The target is a UspA domain-containing protein from Cannabis sativa.

Target sequence: MATAEKPVMVLGFDHGEQSDYALEWTLDHFFVPFAPNFPFQLVIVHAIHISHPFIKQLGPAVAKERAFEMSAERVLDKTQQIFVTKSVKDVVVEVIEGEAHNVLCQTVEKHHASMLVVGNNGYGYGAIKRLFWRGVSDYCAQHAKCSVMTVKKPKIKRS

Starting nanobody, numbered sequentially along the chain: QVQLAESGGGLVQPGGSLRLSCSASGGNVILYSAGWYRQAPGKQRELVASIKWYRPDYTNYADSVKGRFTISRDNVEKRVYLEMNNLKPEDTAVYYCNARTLSGEYWGQGTQVTVSS

Structure prediction before any mutation:
């Protein structure tokens, strides 16, 4: 390579308010202040577990494909709105089938990432297993082969 | 606005190979899909290959190129490629890069591929 590679930051993203906040916080603190020379290549990753009753009347292959597409479109739409609002560009979005903690750790390895960002409790998954795993963010902190940052959304106050 | 730039066209003998490249630049847009179309003189533009950007194993090929052409992409560099093997004179055409985003569909200016002895 003739030029120095940017370090890669992987950010776990889902359809929840915690990940929306984590993305926005990350852009505001690590990207927006440094425009146009962003210090990281940002890779947004969304893990999909194929389990969509809305799709079940379709055949197995078609149902899996349609569920994947619907989830991907929602993620792309949400992330695009945020990127436009923040004037951040050159972001990569990946959608991968699998369990969130595995997908995040594998994506870190795939991209040789320097940092992994997750929202508070990451992907909430399996009520019984949550008692033993403390959520995706805790798993990633122990197993990812890079620095891990957990971004916590403040609780909403009643006025 | 997304801007698409093709490269890799040229003159090649039958049975030869070429690799087309298309780079996407500009704006804060995320690609949904990308593809290659071609137009031979006197003919309508036709799909050659397409790929879902977020799902690169989901590809579509014209029957006339299956097994000879391979589409792929690099999500980090925002490039799409067309590997063309075992080229035939009927593959002679202007090849256009195409990309789809939330804001619309974009086209490159085209690159000439000529297959002749």
């Amino acid at each position: 390579m003739a030029t120095a590679e940017k370090p890669v930051m992987v950010l776990g993203f889902d359809h929840g308010e915690q990940s929306d906040y984590a993305l926005e916080w990350t852009l505001d603190h690590f990207f927006v202040p440094f425009a146009p020379n962003f210090p990281f290549q940002l890779v947004i990753v969304h893990a999909i577990h194929i389990s969509h009753p809305f799709i079940k009347q379709l055949g197995p292959a078609v149902a899996k494909e349609r569920a994947f597409e619907m989830s991907a479109e929602r993620v792309l739409d949400k992330t695009q709105q945020i990127f436009v609002t923040k004037s951040v560009k050159d972001v990569v979005v990946e959608v991968i089938e699998g369990e969130a903690h595995n997908v995040l750790c594998q994506t870190v390895e795939k991209h040789h990432a320097s940092m992994l960002v997750v929202g508070n409790n990451g992907y909430g998954y399996g009520a019984i297993k949550r008692l033993f795993w403390r959520g995706v963010s805790d798993y990633c902190a122990q197993h990812a082969k890079c620095s891990v940052m957990t971004v916590k959304k403040p609780k909403i106050k009643r006025s | 606005q997304v801007q698409l730039a093709e490269s890799g066209g040229g003159l090649v003998q039958p049975g030869g190979s070429l690799r087309l490249s298309c780079s996407a630049s500009g704006g804060n847009v995320i690609l949904y899909s990308a593809g290659w179309y071609r137009q031979a003189p006197g003919k309508q533009r036709e799909l050659v290959a397409s790929i879902k950007w977020y799902r690169p194993d989901y590809t579509n090929y014209a029957d006339s190129v299956k097994g000879r052409f391979t589409i792929s992409r690099d999500n980090v560099e925002k490039r799409v490629y067309l590997e063309m093997n075992n080229l035939k004179p009927e593959d002679t055409a202007v090849y256009y890069c195409n990309a789809r985003t939330l804001s619309g569909e974009y086209w490159g200016q085209g690159t000439q591929v000529t297959v002749s002895s």

Every structure and effect described here comes from a computed model of the interface, and none has been measured.

What happens when the binder's CDR2 takes two acidic residues, K52->E and Y58->E?

Prediction: The mutant is disfavored by the calculation. Neither it nor the starting design settles into a reliable pose, so contacts cannot explain the difference. The starting design remains the incumbent, the design to beat.

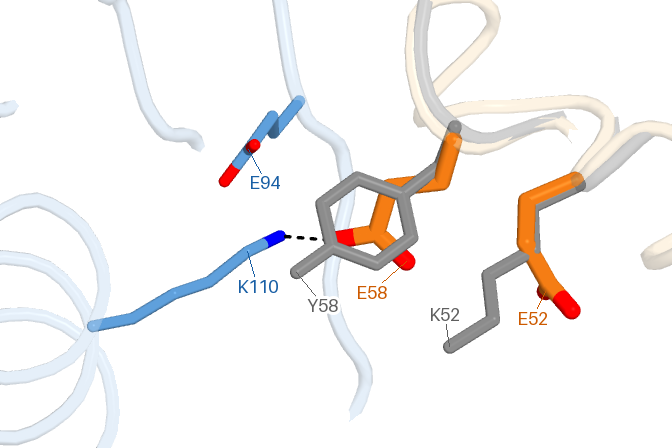
Binder edits K52->E and Y58->E near target E94 and K110, with the old binder overlaid on the new pose, old side chains in gray, new ones in orange and target residues in blue. Each close-up shows one of several predicted models, with close polar atoms joined by dashes; the text counts only contacts that most of the models share.

How does the binder respond to N28->Q in CDR1 together with Y54->N in CDR2?

Prediction: The modelled interface deteriorates. One edit lengthens an amide and the other replaces an aromatic ring, but their effects cannot be separated, and the binder's placement is still uncertain. Both are dropped.

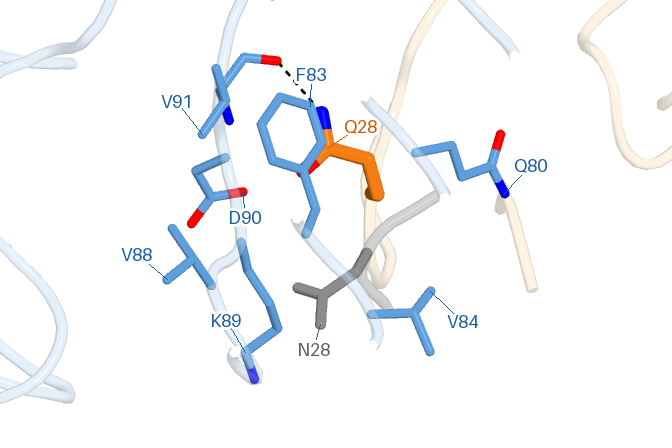
Binder edit N28->Q near target Q80, F83, V84 and V88 to V91.

What does R55->S, in the binder's CDR2, do?

Prediction: This mutant is expected to bind more weakly. A long, positive side chain gives way to a small, neutral one, though without a dependable pose the loss cannot be traced to any contact. R55 stays.

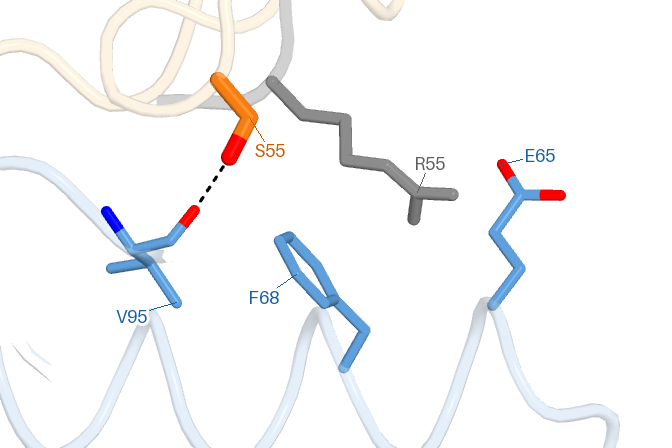
Binder edit R55->S with target E65, F68 and V95.

What follows from Y32->K in the binder's CDR1?

Prediction: The modelled interface improves greatly. The binder now has a well-defined pose, in which K32 forms a salt bridge with E73 on a target helix. Lysine suits that acidic neighbor, but the gain could also come from removing the bulky tyrosine. This mutant becomes the incumbent.

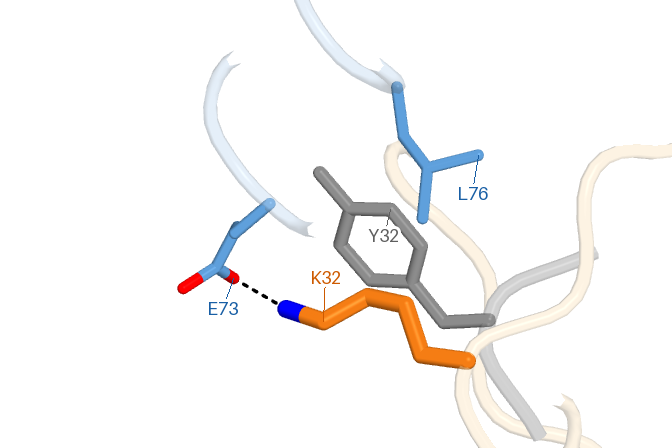
Binder edit Y32->K with target E73 and L76.

With K32 in place, how does R55->N fare?

Prediction: The calculation strongly disfavors it. In the incumbent, binder R55 makes salt bridges with target E65 and E97 and lies against F68. With asparagine, the model can no longer place the binder reliably. A short, neutral amide probably lacks both the reach and the charge for this site, and R55 is retained.

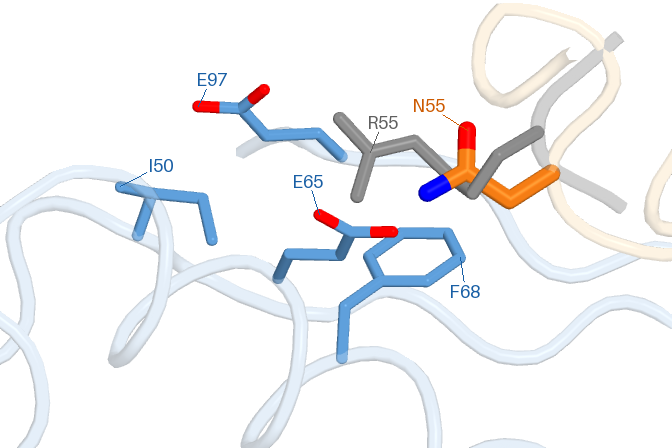
Binder edit R55->N with target I50, E65, F68 and E97.

What is the effect of K32->T in the binder?

Prediction: The modelled interface is about as good as before. Threonine gives up the salt bridge with target E73 and makes no consistent contact of its own. The bridge therefore looks dispensable, which suggests that the earlier gain came mainly from removing tyrosine. The incumbent keeps K32.

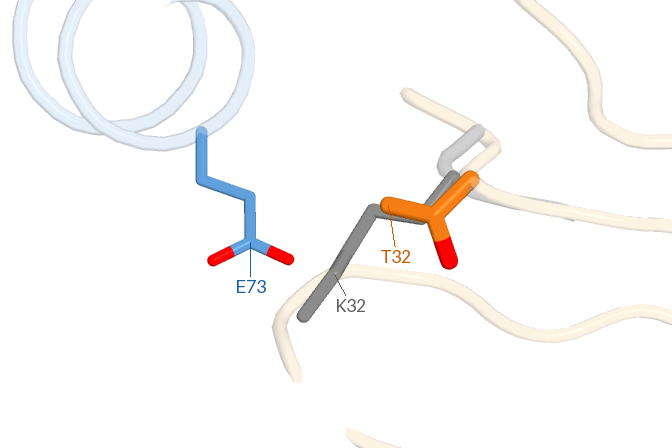
Binder edit K32->T beside target E73.

What do the neighboring CDR1 edits V29->Y and I30->L do together?

Prediction: The mutant is predicted to bind much more tightly. Binder I30 rested against target L76 and Q80. L30 keeps these, extends to F83 and V93, and hydrogen-bonds to Q80 through its backbone. Y29 only grazes Q80, where V29 had no lasting contact.

Elsewhere, binder N28, K32 and K52 gain packing against target V84, E73 and E69, respectively, while hydrogen bonds from binder N28 and N75 to the backbone of target D90 and V93 disappear. Leucine's shape plausibly fits this largely hydrophobic patch between helix and strand, but neither edit is tested alone. Both pass into the new incumbent.

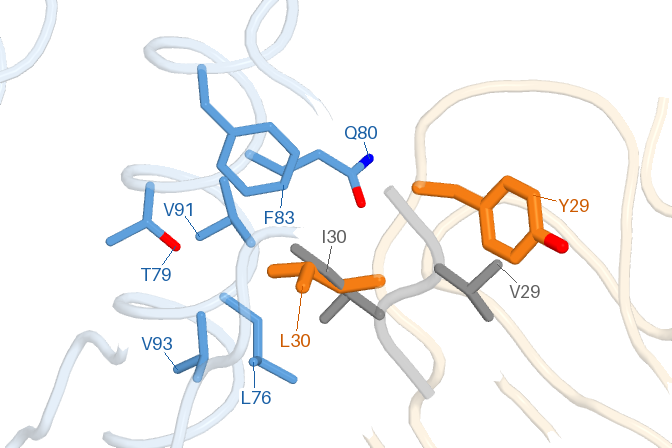
Binder edits V29->Y and I30->L with target L76, T79, Q80, F83, V91 and V93.

How does the calculation treat Y54->S in the binder's CDR2?

Prediction: The modelled interface deteriorates sharply. Binder Y54 sits against target A72, L76 and V95, hydrogen-bonds to E69, and pairs backbone to backbone with V95 on a strand. The serine mutant has no trustworthy pose. Serine could in principle make the same backbone bond, so the missing ring is the likely cause. Y54 stays.

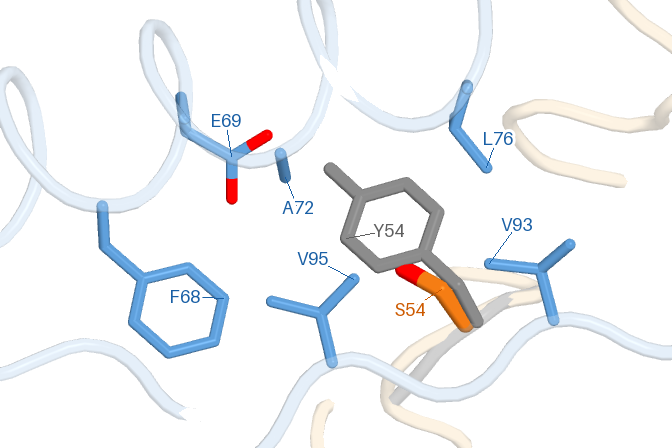
Binder edit Y54->S, overlaid on the incumbent's pose, with target F68, E69, A72, L76, V93 and V95.

What happens when the binder's position 30 grows, with L30->W?

Prediction: The mutant is disfavored by the calculation. Tryptophan touches the same target residues as leucine, L76, Q80, F83 and V93, but the backbone hydrogen bond to Q80 is gone. Binder N28 also loses target V84, while K52 loses its packing and Y54 its hydrogen bond with target E69.

New contacts from binder R55, N75 and L102, to target E97, the V93 backbone and E73, respectively, do not compensate. The larger ring seems to nudge the binder out of position, and L30 is kept.

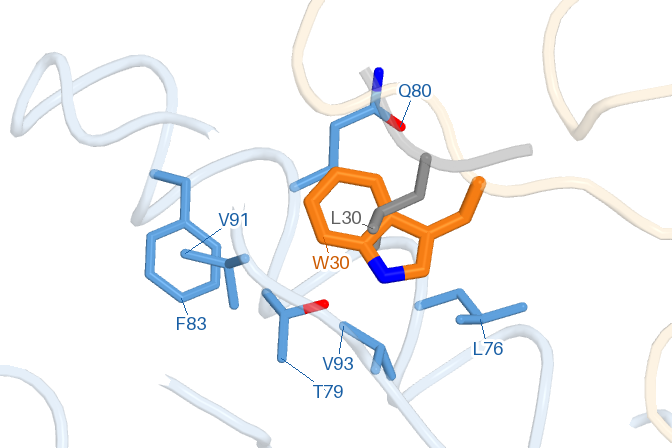
Binder edit L30->W with target L76, T79, Q80, F83, V91 and V93.

What comes of pairing Y29->H in CDR1 with Y58->N in CDR2?

Prediction: Weaker binding is predicted. Binder H29 brushes target Q80 much as tyrosine did, while N58 keeps only a trace of the packing Y58 had against target E65. Binder K52 no longer packs against target E69, and Y54 loses E69 and A72 while gaining E94. Binder R55 picks up target E97, and N75 the V93 backbone. Losing the ring at 58 may matter, but the pair does not isolate it. Neither edit is adopted.

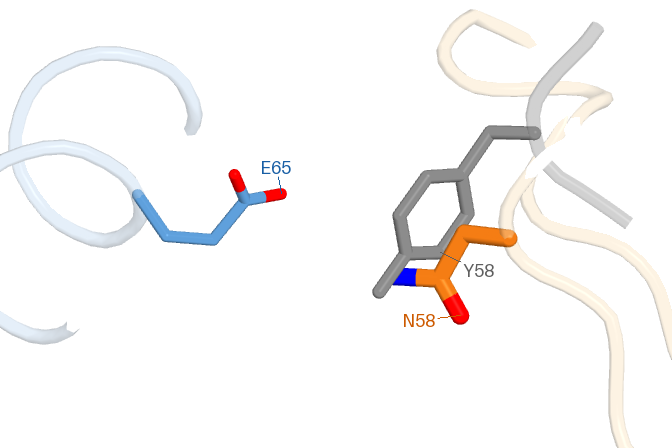
Binder edit Y58->N beside target E65.

What does a charge at the binder's position 30 do, with L30->R?

Prediction: The calculation disfavors it heavily. Leucine's contacts with target L76, Q80, F83 and V93 give way to an uncertain pose. Burying a charged group among mostly nonpolar side chains is costly, which probably explains the result. The incumbent stands.

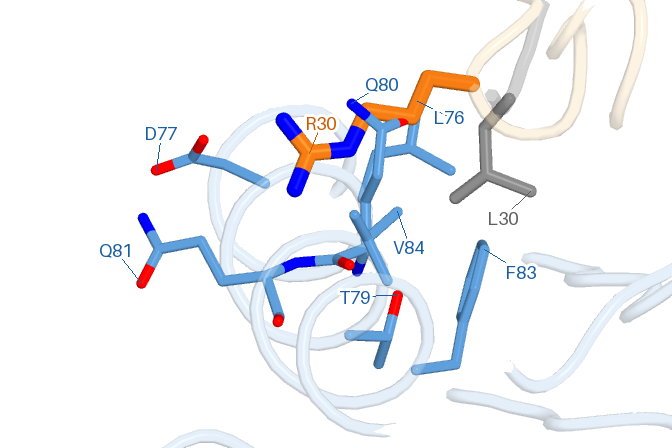
Binder edit L30->R, overlaid on the incumbent's pose, with target L76, D77, T79, Q80, Q81, F83 and V84.

How does an aromatic side chain fare in the binder's CDR2, with R55->W?

Prediction: The modelled interface becomes far poorer. In this incumbent, binder R55 forms salt bridges with target E65 and E69 and lies against F68. The mutant has no settled pose. Tryptophan could in principle cover F68 but cannot offset the glutamates' charge, so bulk alone appears insufficient. R55 stays.

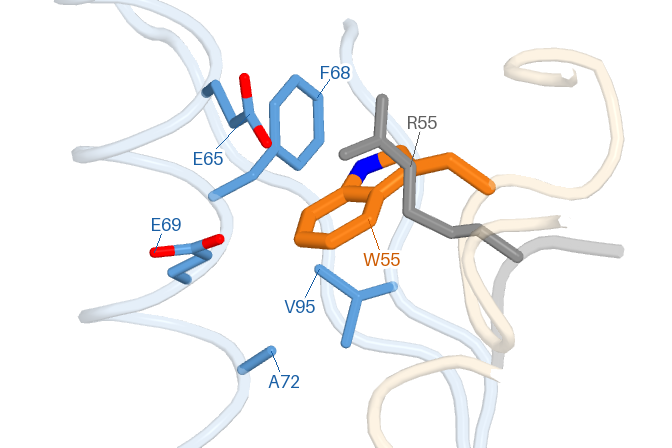
Binder edit R55->W with target E65, F68, E69, A72 and V95.

And what about R55->G at the same binder position?

Prediction: Binding is expected to be much weaker. Glycine offers nothing to target E65, E69 or F68, and the pose again becomes uncertain. Serine, asparagine, tryptophan and glycine all fall short of arginine, pointing to a need for a long, positive side chain. The edit is discarded.

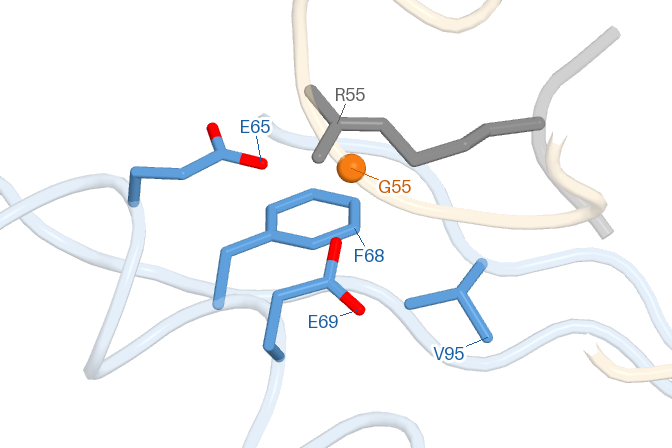
Binder edit R55->G, overlaid on the incumbent's pose, with target E65, F68, E69 and V95.

What happens when the binder's position 30 shrinks, with L30->A?

Prediction: The modelled interface deteriorates. Alanine reaches only target L76, giving up Q80, F83 and V93. Binder Y29 takes over the backbone hydrogen bond to Q80, and N75 bonds to the V93 backbone. However, binder K52 loses its packing on target E69, and Y54 loses E69 and A72. Alanine apparently underfills the patch where tryptophan seems too large, so L30 remains.

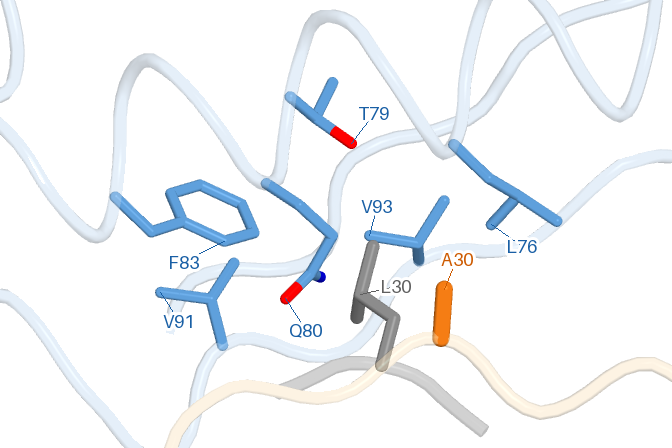
Binder edit L30->A with target L76, T79, Q80, F83, V91 and V93.

What does N28->Q do on its own in the incumbent's CDR1?

Prediction: This mutant is strongly disfavored by the calculation. Binder N28 nestles against target F83, V84 and K89 and hydrogen-bonds to the backbone of V88, where a helix gives way to a loop. Glutamine retains only K89. Binder N75 gains a bond to the target V93 backbone, but K52 loses its packing on E69, and Y54 loses E69 and A72. The amide chemistry is unchanged, so the extra methylene probably spoils a close geometric fit. N28 is retained.

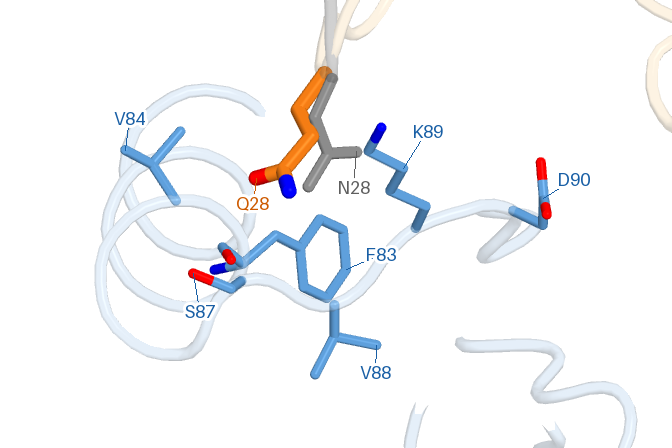
Binder edit N28->Q with target F83, V84 and S87 to D90.

How does the binder fare with K52->S in CDR2?

Prediction: The modelled interface improves. Binder K52 packed against target E69 and formed a salt bridge with it, whereas serine has no persistent target contact. Binder Y54 and R55 lose their bonds to E69 too. In exchange, binder P56 settles against target E94 and I96, and framework V76 meets target D90. The smaller side chain may let CDR2 lie closer to the target strand, although that is an inference. This mutant becomes the incumbent.

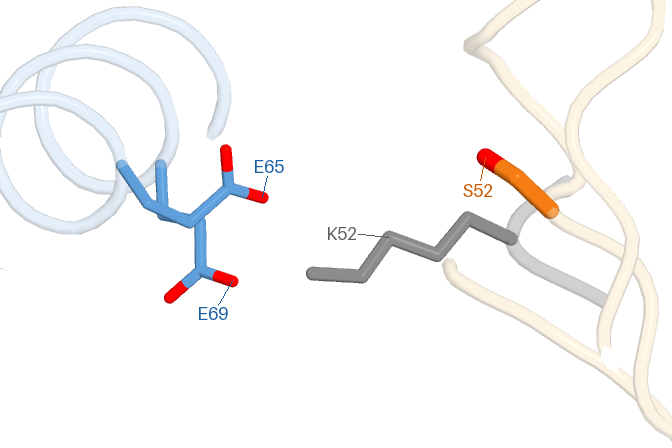
Binder edit K52->S with target E65 and E69.

What results from N28->W in CDR1 combined with P56->V in CDR2?

Prediction: Far weaker binding is predicted. In the incumbent, binder N28 fits against target F83, V84, V88 and K89, and P56 rests on E94 and I96. The mutant cannot be placed reliably. Tryptophan may crowd the asparagine site, and valine may alter a loop shape set by proline, but the two effects cannot be told apart. Neither edit is kept.

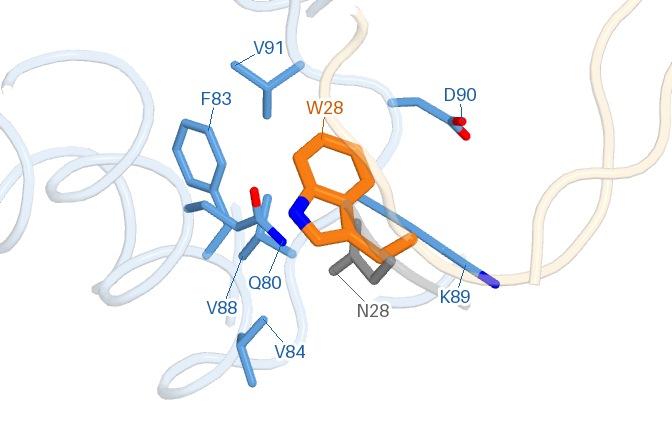
Binder edit N28->W with target Q80, F83, V84 and V88 to V91.

The best design overall carries V29->Y, I30->L, Y32->K and K52->S. The calculation favors it greatly over the start and gives it a well-defined interface.

Final sequence: QVQLAESGGGLVQPGGSLRLSCSASGGNYLLKSAGWYRQAPGKQRELVASISWYRPDYTNYADSVKGRFTISRDNVEKRVYLEMNNLKPEDTAVYYCNARTLSGEYWGQGTQVTVSS

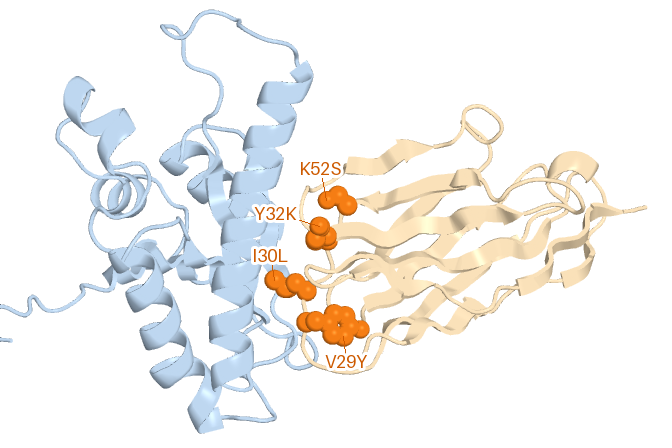
The whole final complex, with the target in pale blue, the binder in pale orange and side chains that differ from the start as orange spheres.

Against this target, the predictions favor a binder whose CDR1 and CDR2 cover a helix and the strand beside it. Binder position 28 prefers a compact asparagine that reaches the backbone of target V88 while lying against F83, V84 and K89. Position 30 prefers a medium-sized hydrophobic side chain, leucine, for target L76, Q80, F83 and V93. Position 54 favors tyrosine over A72, L76 and V95, with its backbone paired to V95. Position 55 favors arginine, which pairs with target E65 and lies against F68.

Around these anchors, binder P56 meets target E94 and I96, framework N75 and V76 meet V92 and D90, and CDR3 L102 meets L76 and D77, though none of these is tested alone. Binder position 32 accepts lysine or threonine, and position 52 does better with serine than lysine, so a salt bridge is not always worth keeping. The calculations argue against tyrosine at binder position 32, a longer side chain at 28, a tiny, very bulky or charged one at 30, and giving up the ring at 54 or the positive charge at 55.